Scientist: What is the starting design, and how does it sit?

Colleague: It's a nanobody against a cytosolic protein, with both chains numbered sequentially rather than by an antibody scheme. All structures and binding effects here are computed, not measured, and could be mistaken.

Scientist: Here is the target: MTKKNTITVKQSNKLGFKLTDVKTGLQTLRNYANTLMLAKHAGADNGLLRYETDNFLETVFDMIEIYSNELDRVDFYLLECDNPEELKAYEAEGKGE

And the starting nanobody: QVQLQESGGGSVQAGGSLRLSCVASGSISSLRKVDWYRQAPGKQRELVAGINRRGSIGYGDFVKGRFTISRDNAKNTVYLQMDSLKPEDTAVYYCAATERDSVGGLIDYWGHGTQVTVSS

Computed backbone of the complex, before any changes:
Amino acid sequence: MTKKNTITVKQSNKLGFKLTDVKTGLQTLRNYANTLMLAKHAGADNGLLRYETDNFLETVFDMIEIYSNELDRVDFYLLECDNPEELKAYEAEGKGE
Amino acid sequence: QVQLQESGGGSVQAGGSLRLSCVASGSISSLRKVDWYRQAPGKQRELVAGINRRGSIGYGDFVKGRFTISRDNAKNTVYLQMDSLKPEDTAVYYCAATERDSVGGLIDYWGHGTQVTVSS
């Protein structure tokens, strides 16, 4: 089967920026996790470590949802959208943001 | 954009008390966390206390129960009550806050600082 839909250069760049944002965000989370693991291994203050761990987990919880939604949008534009009517419906629901 | 304004600093004798206030432009309850840092001359900036949106609180070991952080959402203010002050607590105290931007990143905001001086 031949996919008939194409994306413009502008749409392609928009998708690339979304992927770069997700990649950068995941790298930031990895760095935060590493910092907390090193502090725990070094026997850091339990009160501050607990506080910063709570902040990290809440950040992970929020960012996983945001990044999953961004990846769903990229997946729709690249793999699932088959015609202009589906694209218009998707964008009307606010998912193409 | 959030702007933070500290107040309540000053000079006190050892054993005295001060209450610092951090007032935010916009809703302080929407910020992910608000922290107090301090920096003495020639020293690295260090976290004193923090409170996050869900109510988790942390204190540095040097606080040893002498300070209490609290939040009043109706006044858009976070407080740091400092009791049993020591000369070692002399520093500029900064309020810092974190917010999530529209694309999931984190944005930090800093106040200008308020001087606390504790004399022997």
């Amino acid at each position: 089967m031949t996919k008939k839909n194409t994306i413009t250069v502008k749409q392609s760049n928009k998708l690339g920026f979304k992927l770069t944002d997700v990649k950068t965000g995941l790298q930031t989370l990895r760095n935060y996790a590493n910092t907390l693991m090193l502090a725990k291994h070094a026997g850091a203050d339990n009160g501050l470590l607990r506080y910063e761990t709570d902040n990290f987990l809440e950040t992970v919880f929020d960012m996983i949802e945001i990044y999953s939604n961004e990846l769903d949008r990229v997946d729709f534009y690249l793999l699932e959208c088959d015609n202009p009517e589906e694209l218009k419906a998707y964008e009307a629901e606010g998912k193409g943001e | 954009q959030v702007q933070l304004q500290e107040s309540g600093g000053g000079s006190v004798q050892a054993g005295g008390s001060l209450r610092l206030s951090c007032v935010a432009s916009g809703s302080i309850s929407s910020l992910r966390k608000v922290d107090w840092y301090r920096q003495a001359p020639g020293k690295q900036r260090e976290l004193v206390a923090g409170i996050n949106r869900r109510g988790s609180i942390g204190y540095g070991d040097f606080v040893k129960g002498r300070f209490t952080i609290s939040r009043d959402n109706a006044k858009n203010t976070v407080y740091l009550q400092m009791d049993s002050l020591k000369p070692e607590d002399t520093a500029v105290y900064y309020c810092a806050a974190t917010e999530r931007d529209s694309v999931g990143g984190l944005i930090d905001y800093w106040g200008h600082g308020t001087q606390v001086t504790v004399s022997s």

Colleague: It lies against a mostly helical, acidic surface. In CDR1, binder R32 hydrogen-bonds to target T59 and the N55 backbone, K33 rests on target N55, and D35 bonds to target Y51. In CDR2, binder N52 bonds to target N55 and E58, and S56 to target D54. Binder R54 and CDR3's R100 form salt bridges with target E58 and D62, respectively.

Scientist: For the first trial, is binding impaired by R32S+Y59F?

Colleague: No, it's predicted to be preserved, and the starting design remains the current lead. Serine gives up binder R32's hydrogen bonds, while binder R100 gains contact with target T59, perhaps compensating. At CDR2 position 59, phenylalanine brushes target D45, G47 and L48 just as tyrosine does.

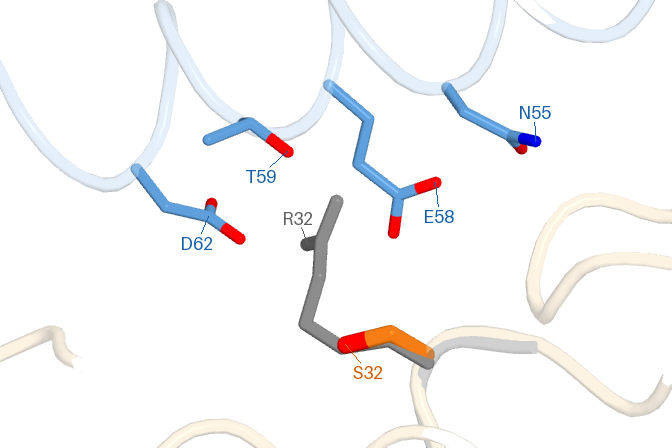
R32S near target N55, E58, T59 and D62, with the old side chain gray, the new one orange and target residues blue. The close-ups each come from a single predicted structure, whose polar contacts are dashed; the text goes by what most predictions agree on, which may be fewer bonds.

Scientist: Does V103S strengthen the binder's hold?

Colleague: No, predicted binding stays roughly where it was, so it isn't kept. This CDR3 valine only grazes target I66 and Y67, and serine grazes Y67, so there seems little to lose.

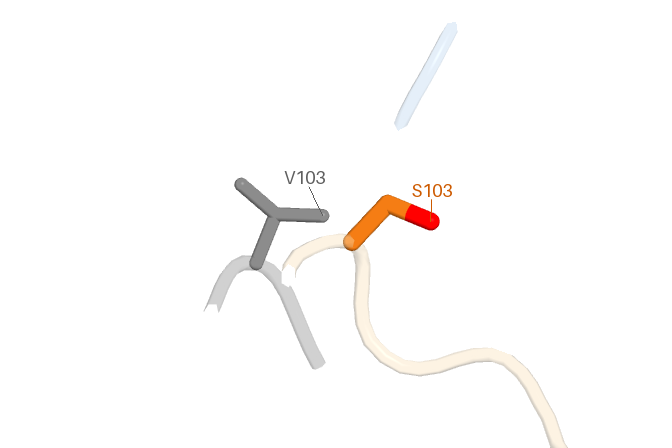
V103S, with no target residue close enough to draw.

Scientist: Would R54N+S56M be worth keeping?

Colleague: No, predicted binding declines, and the variant has no reliable placement. Asparagine can't reproduce binder R54's salt bridge to target E58, and methionine lacks binder S56's hydroxyl for bonding to target D54. Either loss could matter.

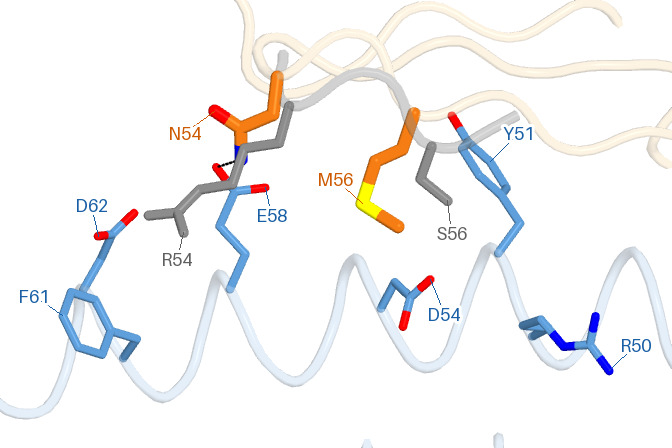
R54N+S56M near target R50, Y51, D54, E58, F61 and D62.

Scientist: If G50N+R54Y+G58A were the only difference from the current lead, would binding remain the same?

Colleague: No, it's expected to fall sharply, with no dependable pose. Binder R54's charge goes again, and two CDR2 glycines lying close to target Y51 acquire side chains. Crowding is plausible, but the effects can't be separated.

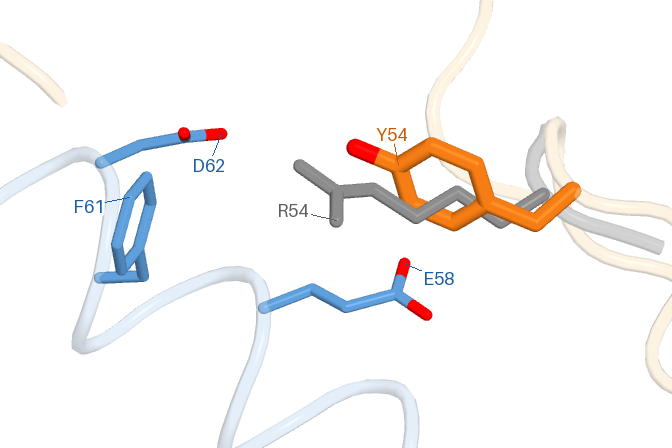
R54Y, laid onto the earlier design's pose, near target E58, F61 and D62.

Scientist: Summarise the binding consequence of D35S+R54W+L106M.

Colleague: Greatly reduced predicted binding, and an uncertain placement. Tryptophan can't pair with target E58 as arginine does, and serine may be too short to keep binder D35's bond to target Y51. Moving that acid away from target E52 evidently doesn't make up the difference. CDR3's L106 has no stable contact to lose.

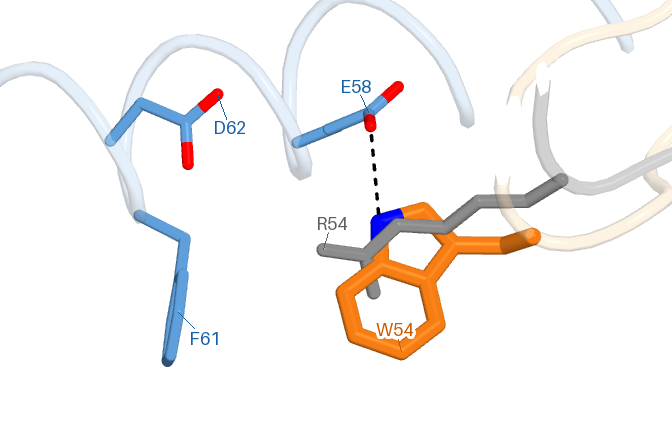
R54W near target E58, F61 and D62.

Scientist: Is binding impaired by S56N+R100K+G104W?

Colleague: No, it's modelled as preserved, though the pose shifts and the current lead stays. Binder N56 only skims target D54, K100 loses the salt bridge to target D62, and CDR3's W104 grazes target T28. Framework D61 gains a bond to the backbone of target G47, so the new seating may offset the losses.

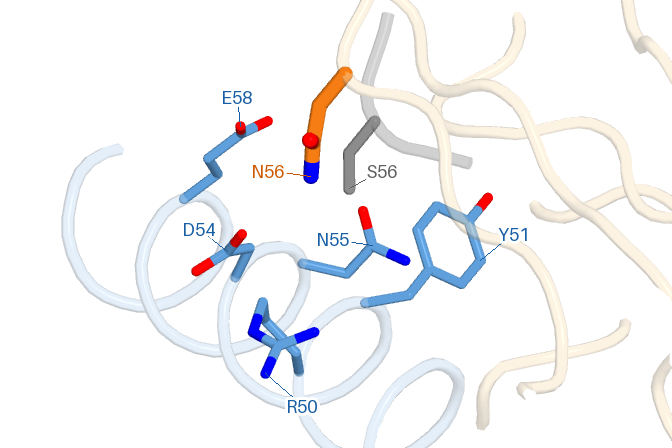
S56N near target R50, Y51, D54, N55 and E58.

Scientist: Does K33A+R53S+V103S strengthen the hold?

Colleague: No, predicted binding gets weaker, without a trustworthy pose. V103S alone is neutral, which points toward the other mutations. Alanine removes most of the side chain resting on target N55. CDR2's R53 has no steady partner, but its charge may suit this acidic surface.

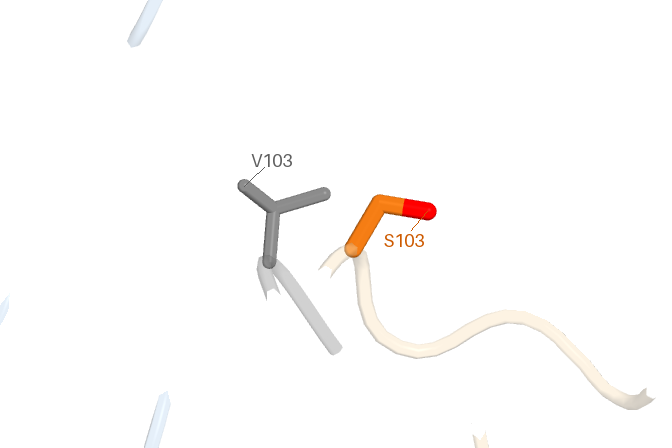
V103S, with no target residue within drawing range.

Scientist: Would K33L+N52S be worth keeping?

Colleague: No, computed binding declines steeply, and no clear pose emerges. Leucine puts a purely hydrophobic group beside target N55, while serine probably can't span target N55 and E58 as binder N52's amide does.

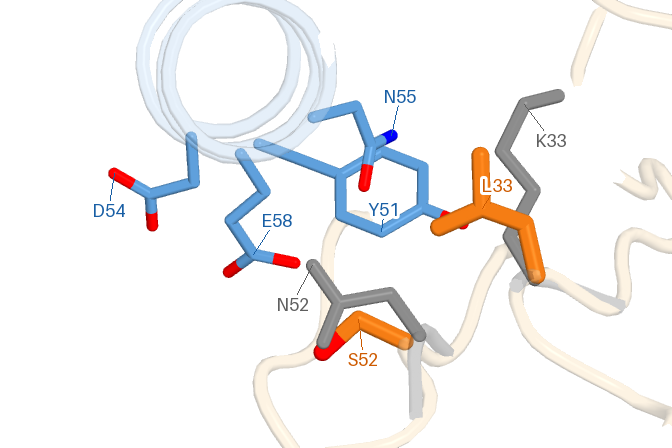
K33L+N52S, laid onto the earlier design's pose, near target Y51, D54, N55 and E58.

Scientist: With only G50A+Y59W+R100H, would binding remain the same?

Colleague: No, the prediction is a large decrease, with the placement unresolved. Two CDR2 positions gain bulk, and histidine, mostly uncharged, is a poor partner for target D62. Yet the R100K variant loses that bridge at no net cost, so it may not be the whole explanation.

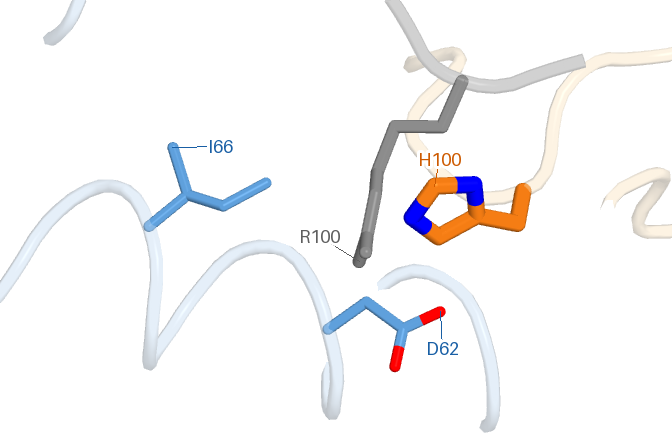
R100H near target D62 and I66.

Scientist: Summarise the consequence of K33N+E99R+V103S.

Colleague: Enhanced predicted binding, and this becomes the current lead. Where lysine rests on target N55, binder N33 hydrogen-bonds to target Y51, and binder D35 now presses against that tyrosine too. CDR3's R99 makes no lasting contact, though swapping an acid for a base may suit the target's charge. Binder S103 touches only lightly. No mutation can take sole credit.

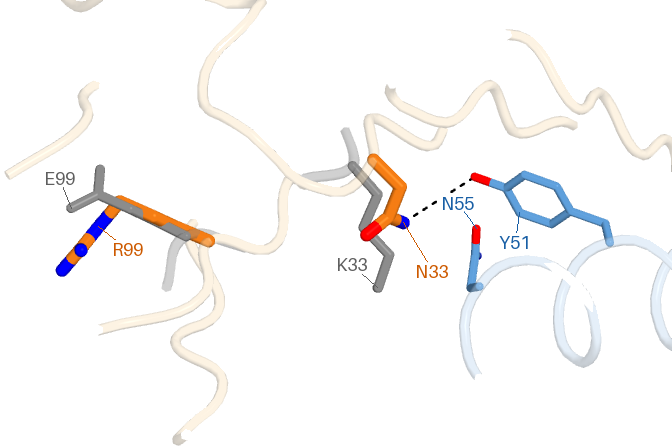
K33N+E99R near target Y51 and N55.

Scientist: Is binding impaired by S56W?

Colleague: Yes, it's predicted to be impaired. Tryptophan still lies against target D54 but loses serine's hydrogen bond, and binder N33 loses its bond to target Y51. A large ring seems to disturb this polar patch.

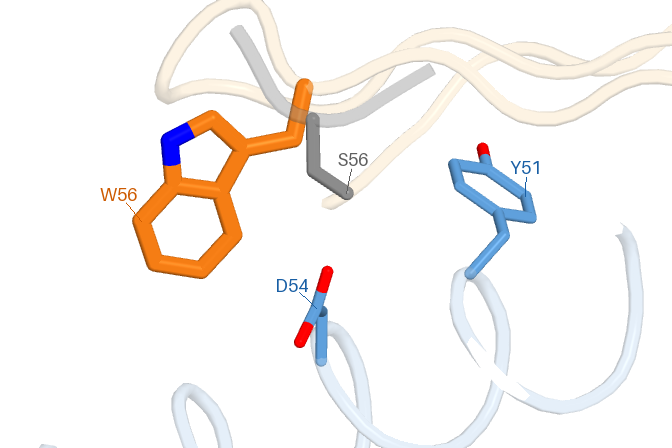
S56W near target Y51 and D54.

Scientist: Does I51L+R54Q+S56T strengthen the hold?

Colleague: No, modelled binding gets weaker. Binder L51 keeps the backbone bond to target Y51, and T56 keeps the bond to target D54. Glutamine still lies against target E58, but the salt bridge that binder R54 makes in the current lead, to target D62, disappears. That lost charge is a reasonable suspect.

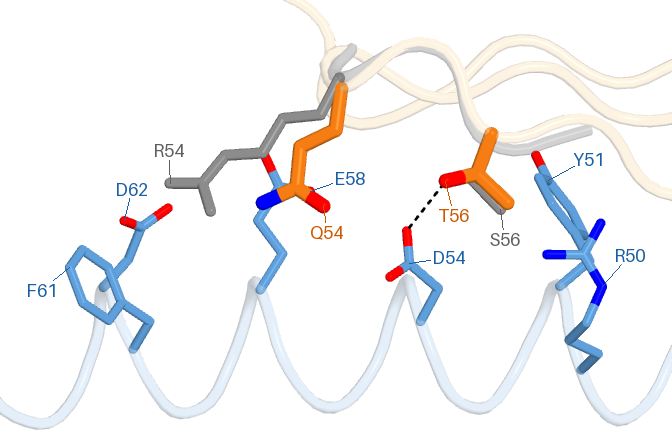
R54Q+S56T near target R50, Y51, D54, E58, F61 and D62.

Scientist: Would N33V+Y59W be worth keeping?

Colleague: No, predicted binding drops a long way, and the pose becomes unreliable. Valine can't make binder N33's side-chain bond to target Y51, and tryptophan adds bulk near target L48. Either could contribute.

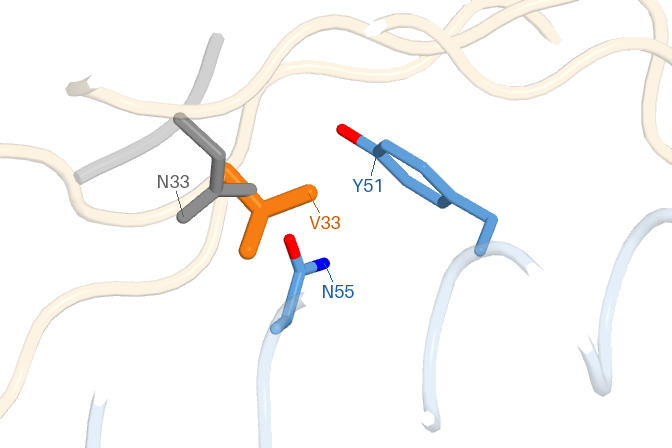
N33V near target Y51 and N55.

Scientist: If N52L were the only difference, would binding remain the same?

Colleague: No, it's expected to decrease greatly, leaving no credible pose. Leucine is about asparagine's size but can't hydrogen-bond to target N55 or E58. As a lone mutation, it suggests that this position needs polarity as well as fit.

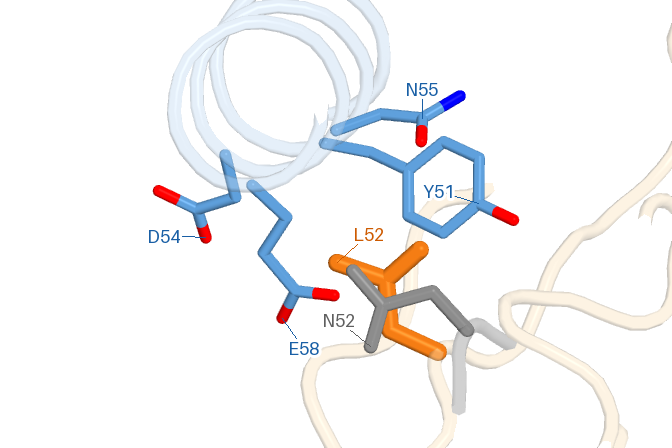
N52L near target Y51, D54, N55 and E58.

Scientist: Summarise the consequence of I51L+G104N.

Colleague: Enhanced binding in the prediction, so both join the current lead. Binder L51 retains the backbone bond to target Y51. Binder N104 grazes target T28 and Y32, where glycine grazes M63, and binder S103 settles against target T28. CDR3 may sit better, but several polar contacts vanish, including binder N33's bond to target Y51, so the contacts don't fully explain the gain.

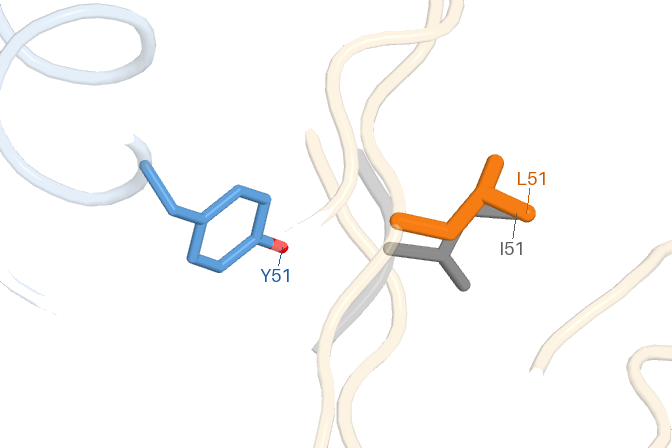
I51L near target Y51.

Scientist: Is binding impaired by D101G?

Colleague: Not at all; it's predicted to be enhanced, and the current lead takes it on. This CDR3 aspartate only skims target M63 and I66. Glycine removes a negative charge near target D62 and may let the loop relax. Binder R32 and N33 regain bonds to target Y32 and Y51, respectively, and binder R54 bridges to target E58.

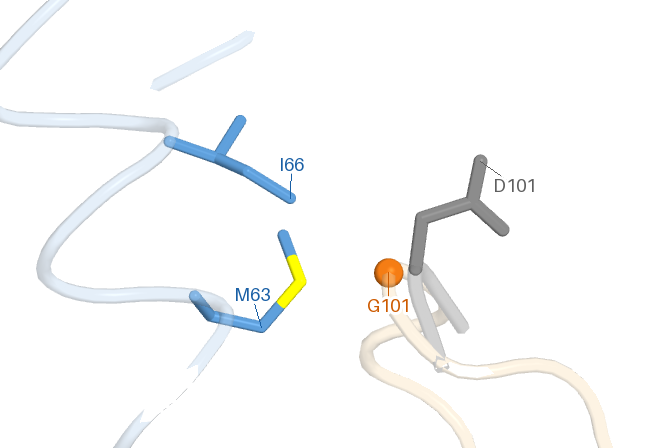
D101G near target M63 and I66.

Scientist: Does V34I+S56T+R100I strengthen the hold?

Colleague: No, predicted binding gets much weaker. Binder I100 can't form the salt bridge to target D62. Binder T56 still bonds to target D54 but drops serine's bond to target R50. CDR1's I34 grazes target Y51 as valine does, while binder R32 and N33 lose contact with target N55. These losses may add up.

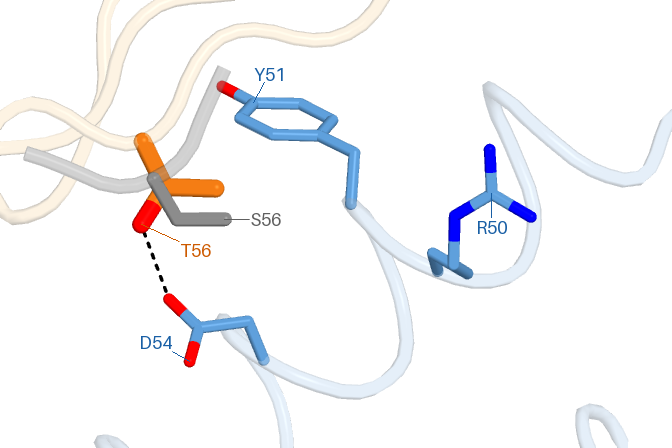
S56T near target R50, Y51 and D54.

Scientist: Would N52K be worth keeping?

Colleague: No, computed binding declines heavily, with no convincing placement. Lysine might seem suited to the nearby acids, but it replaces the compact amide bonded to target N55 and is probably too long. Positive charge evidently doesn't help everywhere.

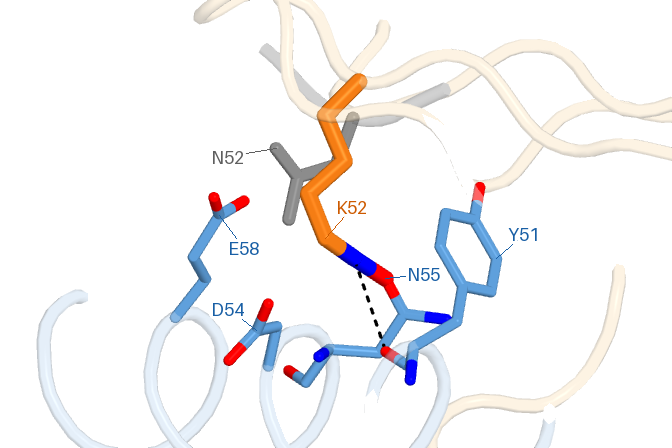
N52K near target Y51, D54, N55 and E58.

Scientist: With only G50S+L51V+Y59W, would binding remain the same?

Colleague: No, it's predicted to decrease. Binder S50 gains a hydrogen bond to target Y51, V51 keeps its backbone bond, and W59 just brushes target L48. However, binder N33 and D35 both lose their bonds to target Y51, so the new contact may displace better ones.

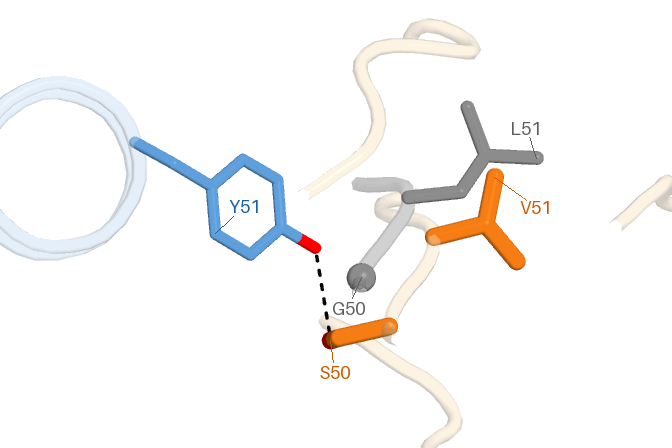
G50S+L51V near target Y51.

Scientist: Which design comes out best overall?

Colleague: The one carrying K33N+I51L+E99R+D101G+V103S+G104N. It's predicted to bind far better than the start, with moderate confidence in its interface.

Its sequence is: QVQLQESGGGSVQAGGSLRLSCVASGSISSLRNVDWYRQAPGKQRELVAGLNRRGSIGYGDFVKGRFTISRDNAKNTVYLQMDSLKPEDTAVYYCAATRRGSSNGLIDYWGHGTQVTVSS

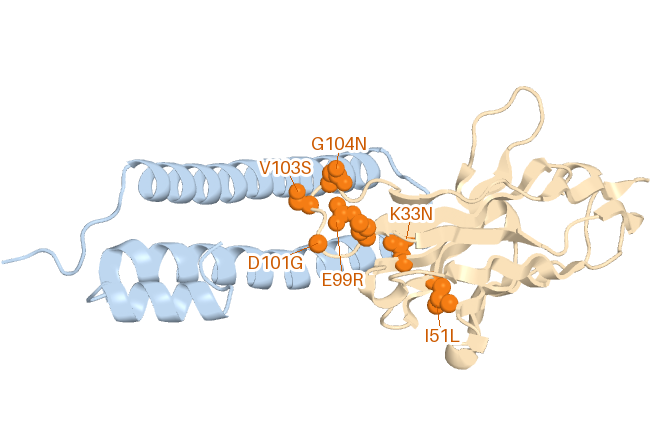
The final complex, with the target pale blue, the binder pale orange and side chains that differ from the start as orange spheres.

Scientist: So what does this target want from a binder?

Colleague: The predictions favor compact polar side chains along the target helix running from R50 to D62. Binder N33, D35 and the backbone at 51 hydrogen-bond to target Y51, binder N52 to target N55, and binder S56 to target R50 and D54. Arginines at binder 54 and 100 pair with target E58 and D62, though lysine at 100 is tolerated in a shifted pose. In CDR3, they favor glycine over aspartate at 101, and the best design has a small S103 nestled against target G25, T28, L29 and M63.

The clearest things to avoid are a hydrophobic or long side chain at binder 52 and a bulky ring at 56. On weaker evidence, from combined mutations, the predictions also disfavor hydrophobic residues at binder 33, uncharged ones at 54 or 100, any side chain at 50, and tryptophan at 59.